Designing a minibinder against GrpE

The target was the protein GrpE from Pseudomonadota: MHNSDSHSPNETPESGEQTAASGGELEALKAKLAELEASNKELREVVLREKAELENQRRRLHRDLEQARRFANEKLLNDLLPIYDGLERGLSVEGGDVISVREGMNLTLKELLRIAGNNGLVQVDPLDQPLDPERHHAVSMVEAPGKAPGTVVTVLQKGYVLNDRLLRPALVAVAKDD

The starting minibinder was: MIIFDVKTEEELEELKEFFAWLQFRSPPMGLSISDFWNMSEEEMEKWLRESWKEFKEYKRRQAQQ

Predicted starting complex, target first:
């Protein structure tokens, strides 16, 4: 059972009010304004709630990142413990002569370089090689008869590469053009 | 890039001594020269020239003892 109001003919309701359109339009505009104000207030509350949620998520991510940082180096530091033990043992030896101390230091250095190499660190020590601007910094040029110009004749400070990324170039002196 | 103009073997040995001295100048010595690699080229040159002056002063005092 529906509907059928087949009948909505135009009847012109004749009332003498000339301002009927303005009265109805004013009330419709007031109702729409109130509706929009309520919607606006609700949207602002949603935005504030979502901002708070986002901040909580950001704080959680920062805590997680800090935890990961604190333990990122655990394996490397654990591998270094024997190096610390070796150095402390070497320093506690009484009456050691220079040869024995130097040999102990050499052994400790070799082990440290092995650990560093296992972690991707490669020493750049380019004595007698051509200058490589990607890995070397020439800070001086020297007279070196018998060497090709640009050959490294002194390594003033060694360089290091980590996993193909240059951490620091070697500081070198190179042969002058003769 | 080229900061030190070295003309004699004696000057080269002094430069080697300077870089060795930089490693042990102040505790911890590695931090000072490690900061070097984070500097601009102009800052690096200024730092090396100032450090060289300190080294020459140190050597002068040693020679007077």
């Amino acid at each position: 059972m529906h509907n059928s109001d087949s009948h909505s003919p135009n009847e012109t309701p004749e009332s003498g009010e000339q301002t009927a359109a303005s009265g109805g339009e004013l009330e419709a505009l007031k109702a729409k304004l109130a509706e929009l104000e309520a919607s606006n207030k609700e949207l602002r509350e949603v935005v504030l709630r979502e901002k708070a949620e986002l901040e909580n998520q950001r704080r959680r991510l920062h805590r997680d990142l800090e935890q990961a940082r604190r333990f990122a180096n655990e394996k490397l530091l654990n591998d270094l413990l024997p190096i610390y033990d070796g150095l402390e043992r070497g320093l506690s030896v009484e009456g050691g002569d220079v040869i024995s101390v130097r040999e102990g230091m050499n052994l400790t250095l070799k082990e440290l370089l092995r650990i560093a190499g296992n972690n991707g660190l490669v020493q750049v020590d380019p004595l007698d090689q051509p200058l490589d601007p990607e890995r070397h910094h020439a800070v001086s040029m020297v007279e070196a008869p018998g060497k090709a110009p640009g050959t490294v004749v002194t390594v003033l400070q060694k360089g290091y590469v980590l996993n193909d990324r240059l951490l620091r170039p070697a500081l070198v002196a190179v042969a002058k053009d003769d | 890039m080229i900061i030190f103009d070295v003309k004699t073997e004696e000057e080269l040995e002094e430069l080697k001594e300077f870089f060795a001295w930089l490693q042990f100048r102040s505790p911890p010595m590695g931090l000072s020269i490690s900061d070097f690699w984070n500097m601009s080229e102009e800052e690096m040159e200024k730092w090396l020239r100032e450090s060289w002056k300190e080294f020459k002063e140190y050597k002068r005092r040693q020679a007077q003892q």

All structures here were computed rather than measured, as was every verdict on whether a substitution strengthened, weakened or maintained binding.

Candidate 1. Asp5→Ile and Val6→Ile, in the binder's strand, came out ahead of the starting design in the prediction. Ile5 only grazed the target, as aspartate had. Ile6 kept valine's packing against target Val142 and added backbone hydrogen bonds to Met141 and Glu143. Nearby, binder Phe4 gained a backbone bond to target Met141 and packing on Ser140, and binder Lys7 settled against target Glu143. Isoleucine favors extended backbones, so the substitutions may have helped the two strands pair over a longer stretch. This became the current lead.

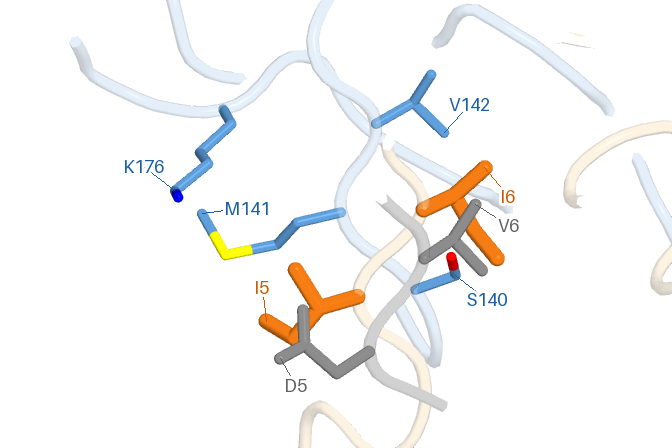
Asp5→Ile and Val6→Ile near target Ser140, Met141, Val142 and Lys176, with old side chains in gray, new ones in orange and target residues in blue. Dashes in these pictures mark polar contacts in a single prediction; the discussion ignores those that don't recur across predictions.

Candidate 2. With Met1→Pro at the binder's tip and Lys16→Glu in its first helix, the design was predicted to bind worse than the current lead. Position 1 remained marginal, while Glu16 hydrogen-bonded to target Thr154, where lysine had packed. The new bond may not have repaid the lost packing, though proline could also have been responsible. Neither was kept.

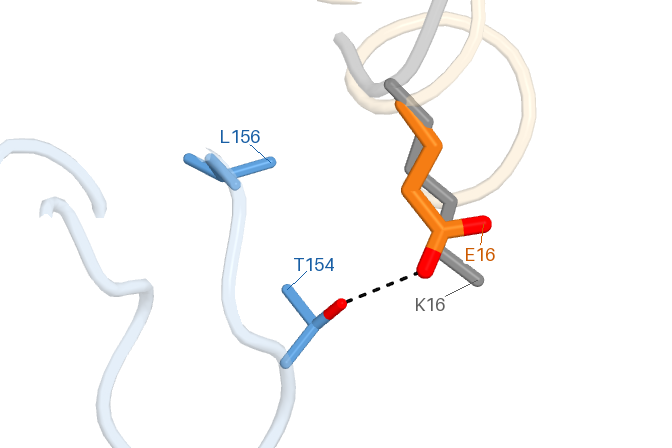
Lys16→Glu beside target Thr154 and Leu156.

Candidate 3. Lys16→Arg and Phe19→Leu, both in the first helix, fell far behind in the prediction and were dropped. Lys16 had rested on target Thr154, and Phe19 on Leu156 and Leu171. The variant could not be placed reliably on the target, leaving no new contacts to interpret. A smaller side chain over those leucines, or arginine's bulkier tip, might have disturbed the fit.

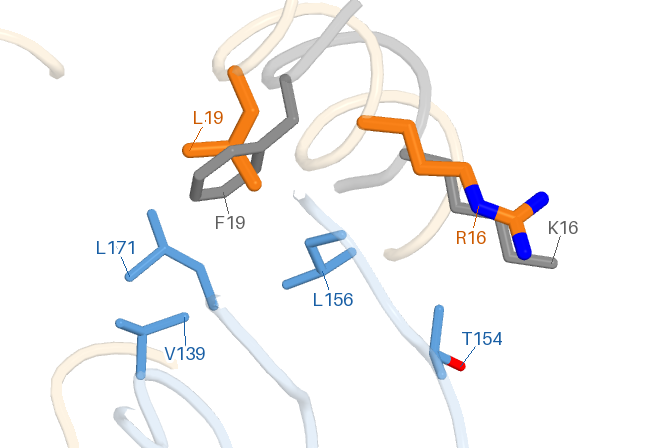
Lys16→Arg and Phe19→Leu with target Val139, Thr154, Leu156 and Leu171.

Candidate 4. Met44→Thr, in the third helix, was predicted to bind worse, and methionine stayed. Both side chains merely brushed target His137, so the contacts did not explain the result. Threonine branches close to the backbone and suits helices poorly, which may have unsettled the binder itself.

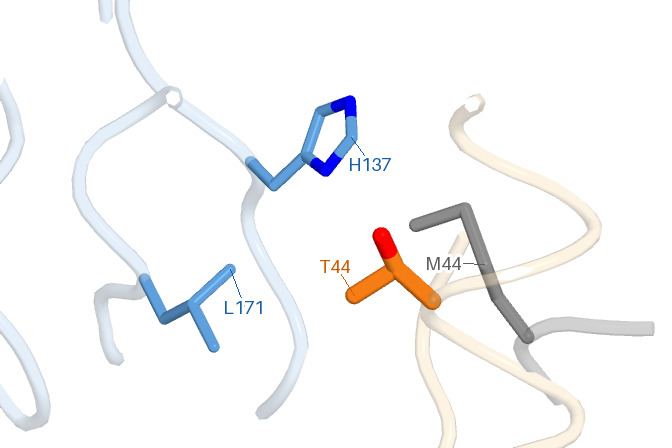
Met44→Thr near target His137 and Leu171.

Candidate 5. Phe4→Leu in the strand and Lys7→Ala in the following loop gave far worse predicted binding. Phe4 had made backbone hydrogen bonds with target Val139, Ser140 and Met141 and packed on Ser140, while Lys7 had lain against Glu143. No dependable binding arrangement emerged. Leucine can form the same backbone bonds, so the larger side chains may have been holding the strand in position. The current lead stood.

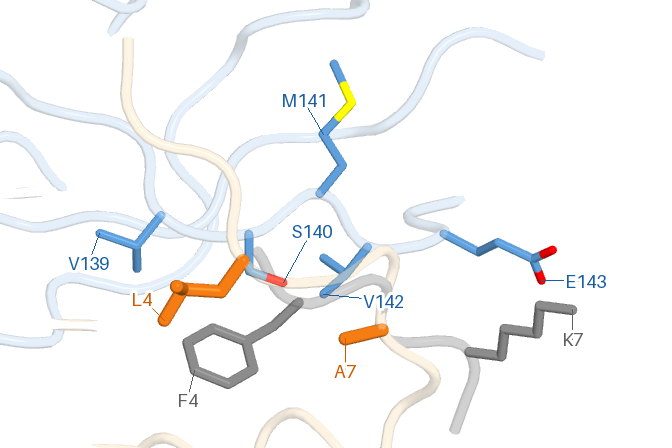
Phe4→Leu and Lys7→Ala along target Val139 through Glu143.

Candidate 6. Ile2→Ala and Ile3→Glu, just before the strand, came out far behind in the prediction and were discarded. Ile2 had covered target Ala138 through Met141, and Ile3 had shared a backbone hydrogen bond with Val139. The variant's placement was too uncertain to read contacts from. Alanine offers little packing surface and glutamate favors extended backbones less than isoleucine, so either could have loosened this segment.

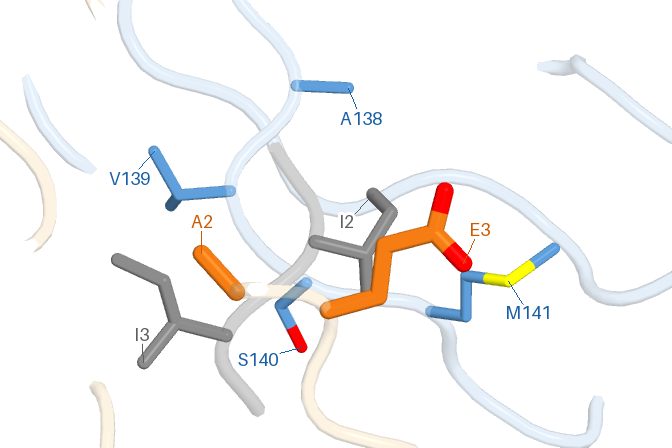
Ile2→Ala and Ile3→Glu laid onto the current lead's pose, beside target Ala138 through Met141.

Candidate 7. Met1→Leu at the tip and Leu15→Val in the first helix were predicted to bind worse. Leu1 packed on target His137 and Val139, which methionine had only skimmed, and Val15 still reached Leu156. Binder Phe19 gained contact with target Val139, but Phe4 lost its hydrogen bond to target Ser140. That loss, or valine's shorter reach and poorer fit in a helix, may have outweighed the added packing. Both were set aside.

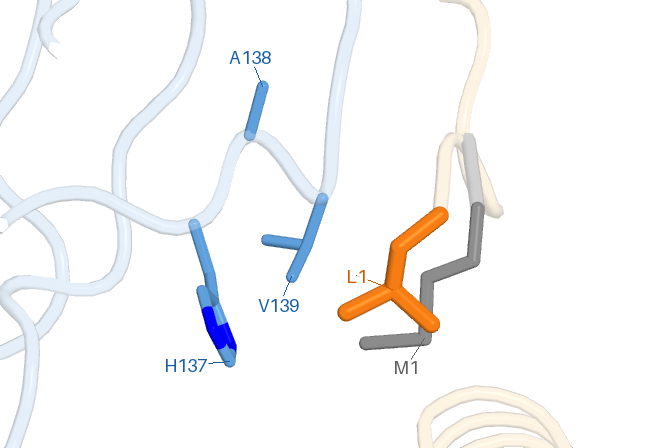
Met1→Leu beside target His137, Ala138 and Val139.

Candidate 8. Ile33→Leu in the second helix and Met44→Gln in the third came out far ahead in the prediction. Leu33 packed against target Gln157, which isoleucine had scarcely reached, while Gln44 remained as distant a partner of His137 as methionine. Leucine branches farther from the backbone, which plausibly suited both the helix and the reach to Gln157, but the two contributions could not be separated. Both entered the new current lead.

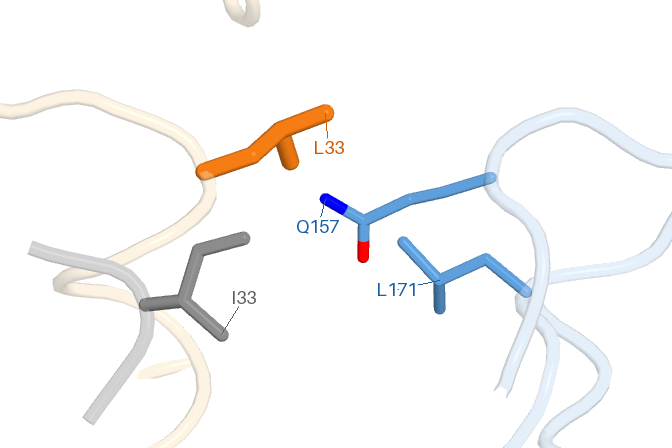
Ile33→Leu near target Gln157 and Leu171, with the old binder laid onto the new pose.

Candidate 9. For Lys7→Tyr in the loop after the strand and Leu33→Thr in the second helix, predicted binding was worse. Tyr7 only grazed target Glu143, where lysine had packed and offered an opposite charge, and Thr33 held no steady contact. Binder Phe36 also left target Leu171, and binder Trp37 lost the hydrogen bond it made to target Gln157 in the current lead. New packing by binder Ile5 on target Lys176 and binder Leu12 on target Val142 apparently did not compensate. The current lead was retained.

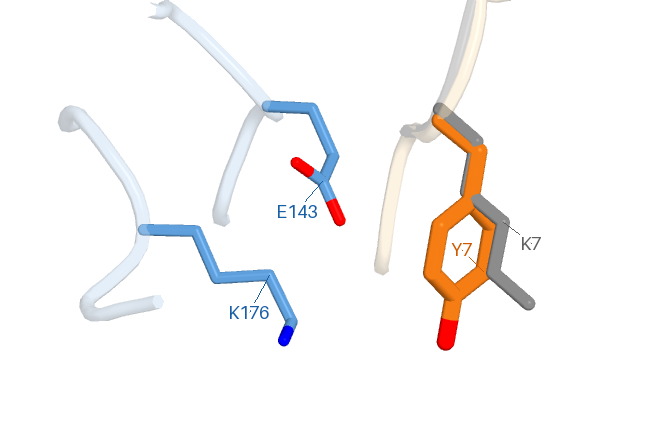
Lys7→Tyr near target Glu143 and Lys176.

Candidate 10. Lys16→Glu in the first helix, now with Trp37→Phe in the second, was predicted to bind far worse and was not adopted. Glu16 again traded packing on target Thr154 for a hydrogen bond. Phe37 still lay on target Arg168, Pro169 and Leu171, but lacked tryptophan's packing on His137 and its bond to Gln157. Phenylalanine is smaller and has no side-chain hydrogen-bond donor, which probably accounted for part of the decline.

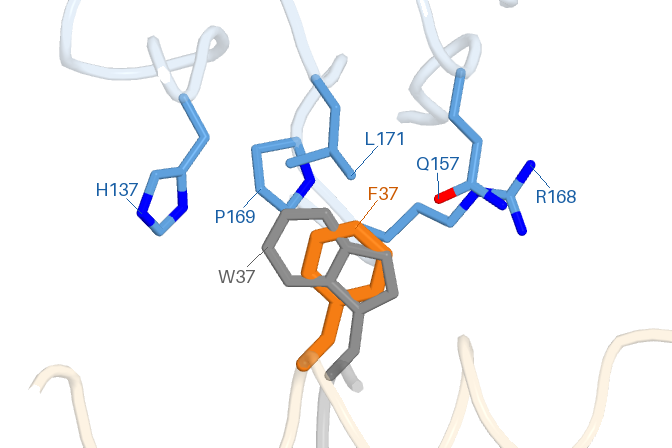
Trp37→Phe among target His137, Gln157, Arg168, Pro169 and Leu171.

Candidate 11. Gln23→Glu in the first helix and Trp37→Tyr in the second finished behind in the prediction. Glu23 lost glutamine's hydrogen bond to target Gln157. Tyr37 preserved a bond to Gln157 and packing on Arg168 and Pro169, but no longer covered target His137 or Leu171. A single ring seemed unable to span this patch as tryptophan had. Neither substitution went forward.

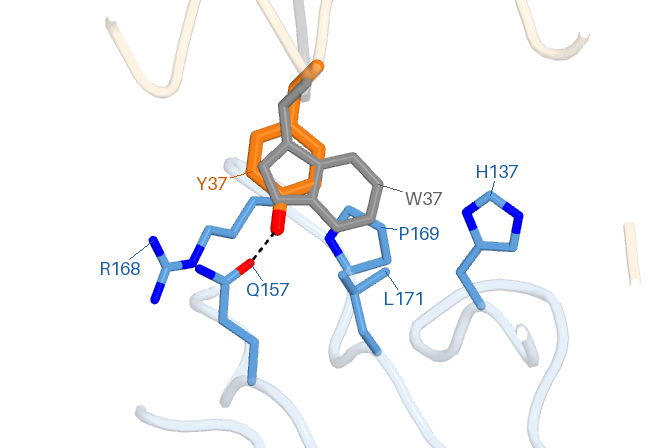
Trp37→Tyr among target His137, Gln157, Arg168, Pro169 and Leu171.

Candidate 12. Phe36→Tyr, in the second helix, was predicted to bind better. Phenylalanine had packed on target Leu171, whereas tyrosine packed on His137 and hydrogen-bonded to it. Because this was the only substitution, the gain belonged to it, most likely through the added hydroxyl meeting histidine's polar ring. This became the current lead.

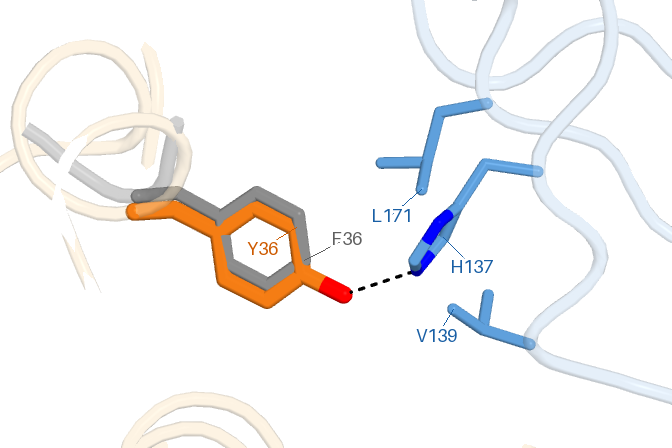
Phe36→Tyr with target His137, Val139 and Leu171.

Candidate 13. Lys16→Arg and Phe19→Lys, in the first helix, landed far behind in the prediction and were dropped. Lys16 had packed on target Thr154, and Phe19 by now covered Val139, Leu156 and Leu171. The variant found no credible placement. A charge would be costly to bury on that hydrophobic patch, although Arg16 was also present when candidate 3 lost its pose.

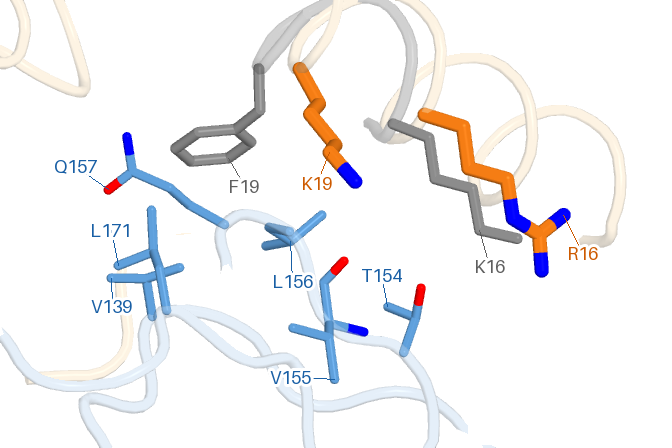
Lys16→Arg and Phe19→Lys laid onto the current lead's pose, near target Val139, Thr154 through Gln157, and Leu171.

Candidate 14. Leu33→His, alone in the second helix, gave worse predicted binding. Leucine had packed on target Gln157 and Leu171, while histidine kept no steady contact. Binder Tyr36 lost its hold on target His137, and Trp37 its bond to target Gln157, although binder Leu31 and Ser32 picked up Gln157 and binder Leu12 met target Val142. As with threonine, a polar residue here seemed to unseat the neighboring aromatics. Leucine stayed.

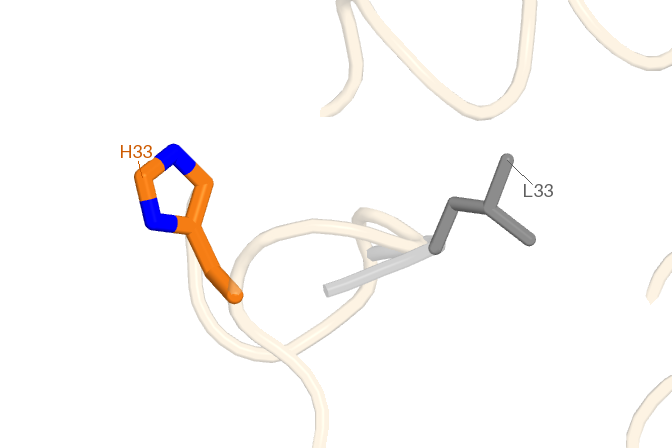
Leu33→His with the old binder laid onto the new pose and no target residue close enough to be drawn.

Candidate 15. Ile2→Leu before the strand and Tyr36→Glu in the second helix were predicted to bind far worse. Leu2 covered the same target residues as isoleucine, but Glu36 lost both the packing and the hydrogen bond with target His137. The binder shifted: Phe4 moved its packing from target Ser140 to Val139, and both Phe4 and Ile6 lost their backbone bonds to target Met141. Removing the ring was the likelier cause, though it was not tested alone. Neither was kept.

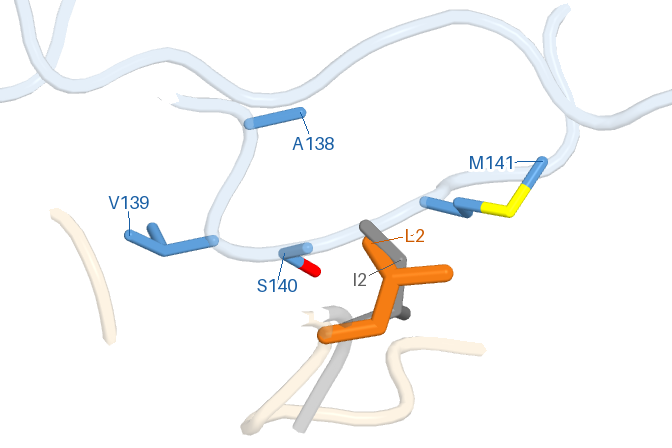
Ile2→Leu along target Ala138 through Met141.

Candidate 16. Lys7→Glu in the loop after the strand and Phe19→Leu in the first helix came out far behind in the prediction. Glu7 hardly met target Glu143, perhaps because like charges repel. Leu19 kept target Leu156 and Leu171 but fell short of Val139. Binder Lys16 also left target Thr154, while binder Ile5 gained packing on target Met141. Either substitution could have contributed, and the current lead stood.

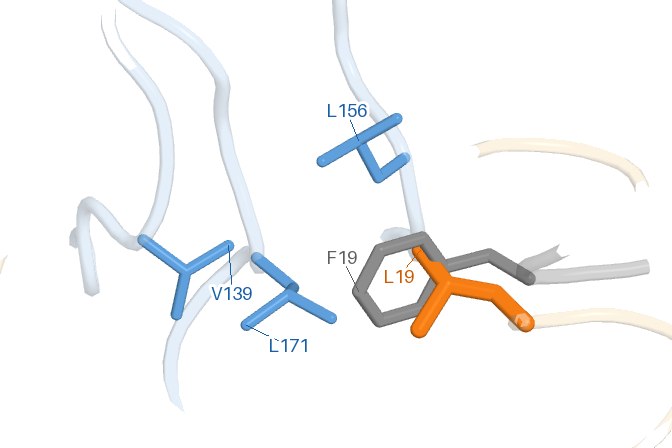
Phe19→Leu with target Val139, Leu156 and Leu171.

The best design overall was candidate 12, carrying Asp5→Ile, Val6→Ile, Ile33→Leu, Phe36→Tyr and Met44→Gln. It was predicted to bind far better than the starting design, with a confidently modelled interface.

Its sequence was: MIIFIIKTEEELEELKEFFAWLQFRSPPMGLSLSDYWNMSEEEQEKWLRESWKEFKEYKRRQAQQ

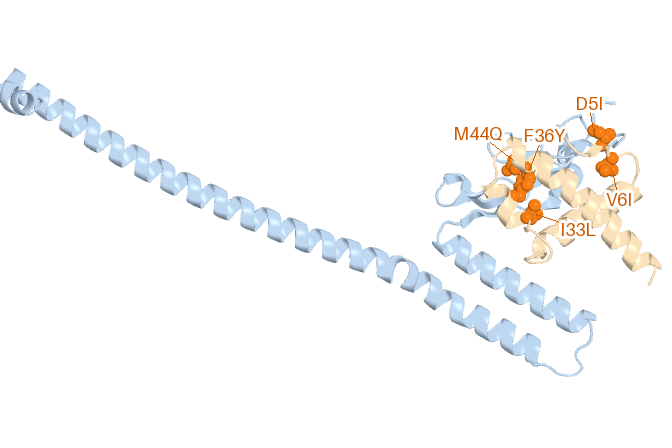
The final complex, with the target in pale blue, the binder in pale orange and side chains that differ from the start as orange spheres.

Taken together, the predictions favored a binder that paired its backbone with target Val139 through Glu143, supported by bulky hydrophobic residues at binder positions 2 to 6 and lysine at 7. In the first helix, they favored Leu15 and Phe19 over the target's hydrophobic patch around Leu156, Lys16 against Thr154, and Gln23 bonded to Gln157. In the second, they favored Leu33 on target Gln157 and Leu171, with two aromatics able to both pack and hydrogen-bond: Tyr36 at His137, and Trp37 reaching from His137 and Gln157 to Arg168, Pro169 and Leu171.

They disfavored histidine at binder position 33 and threonine at 44, each tested alone. On the weaker evidence of paired substitutions, they also argued against shrinking positions 2, 4, 15, 19 or 37, replacing Lys7 or Lys16, and placing a charge at 3, 19, 23 or 36.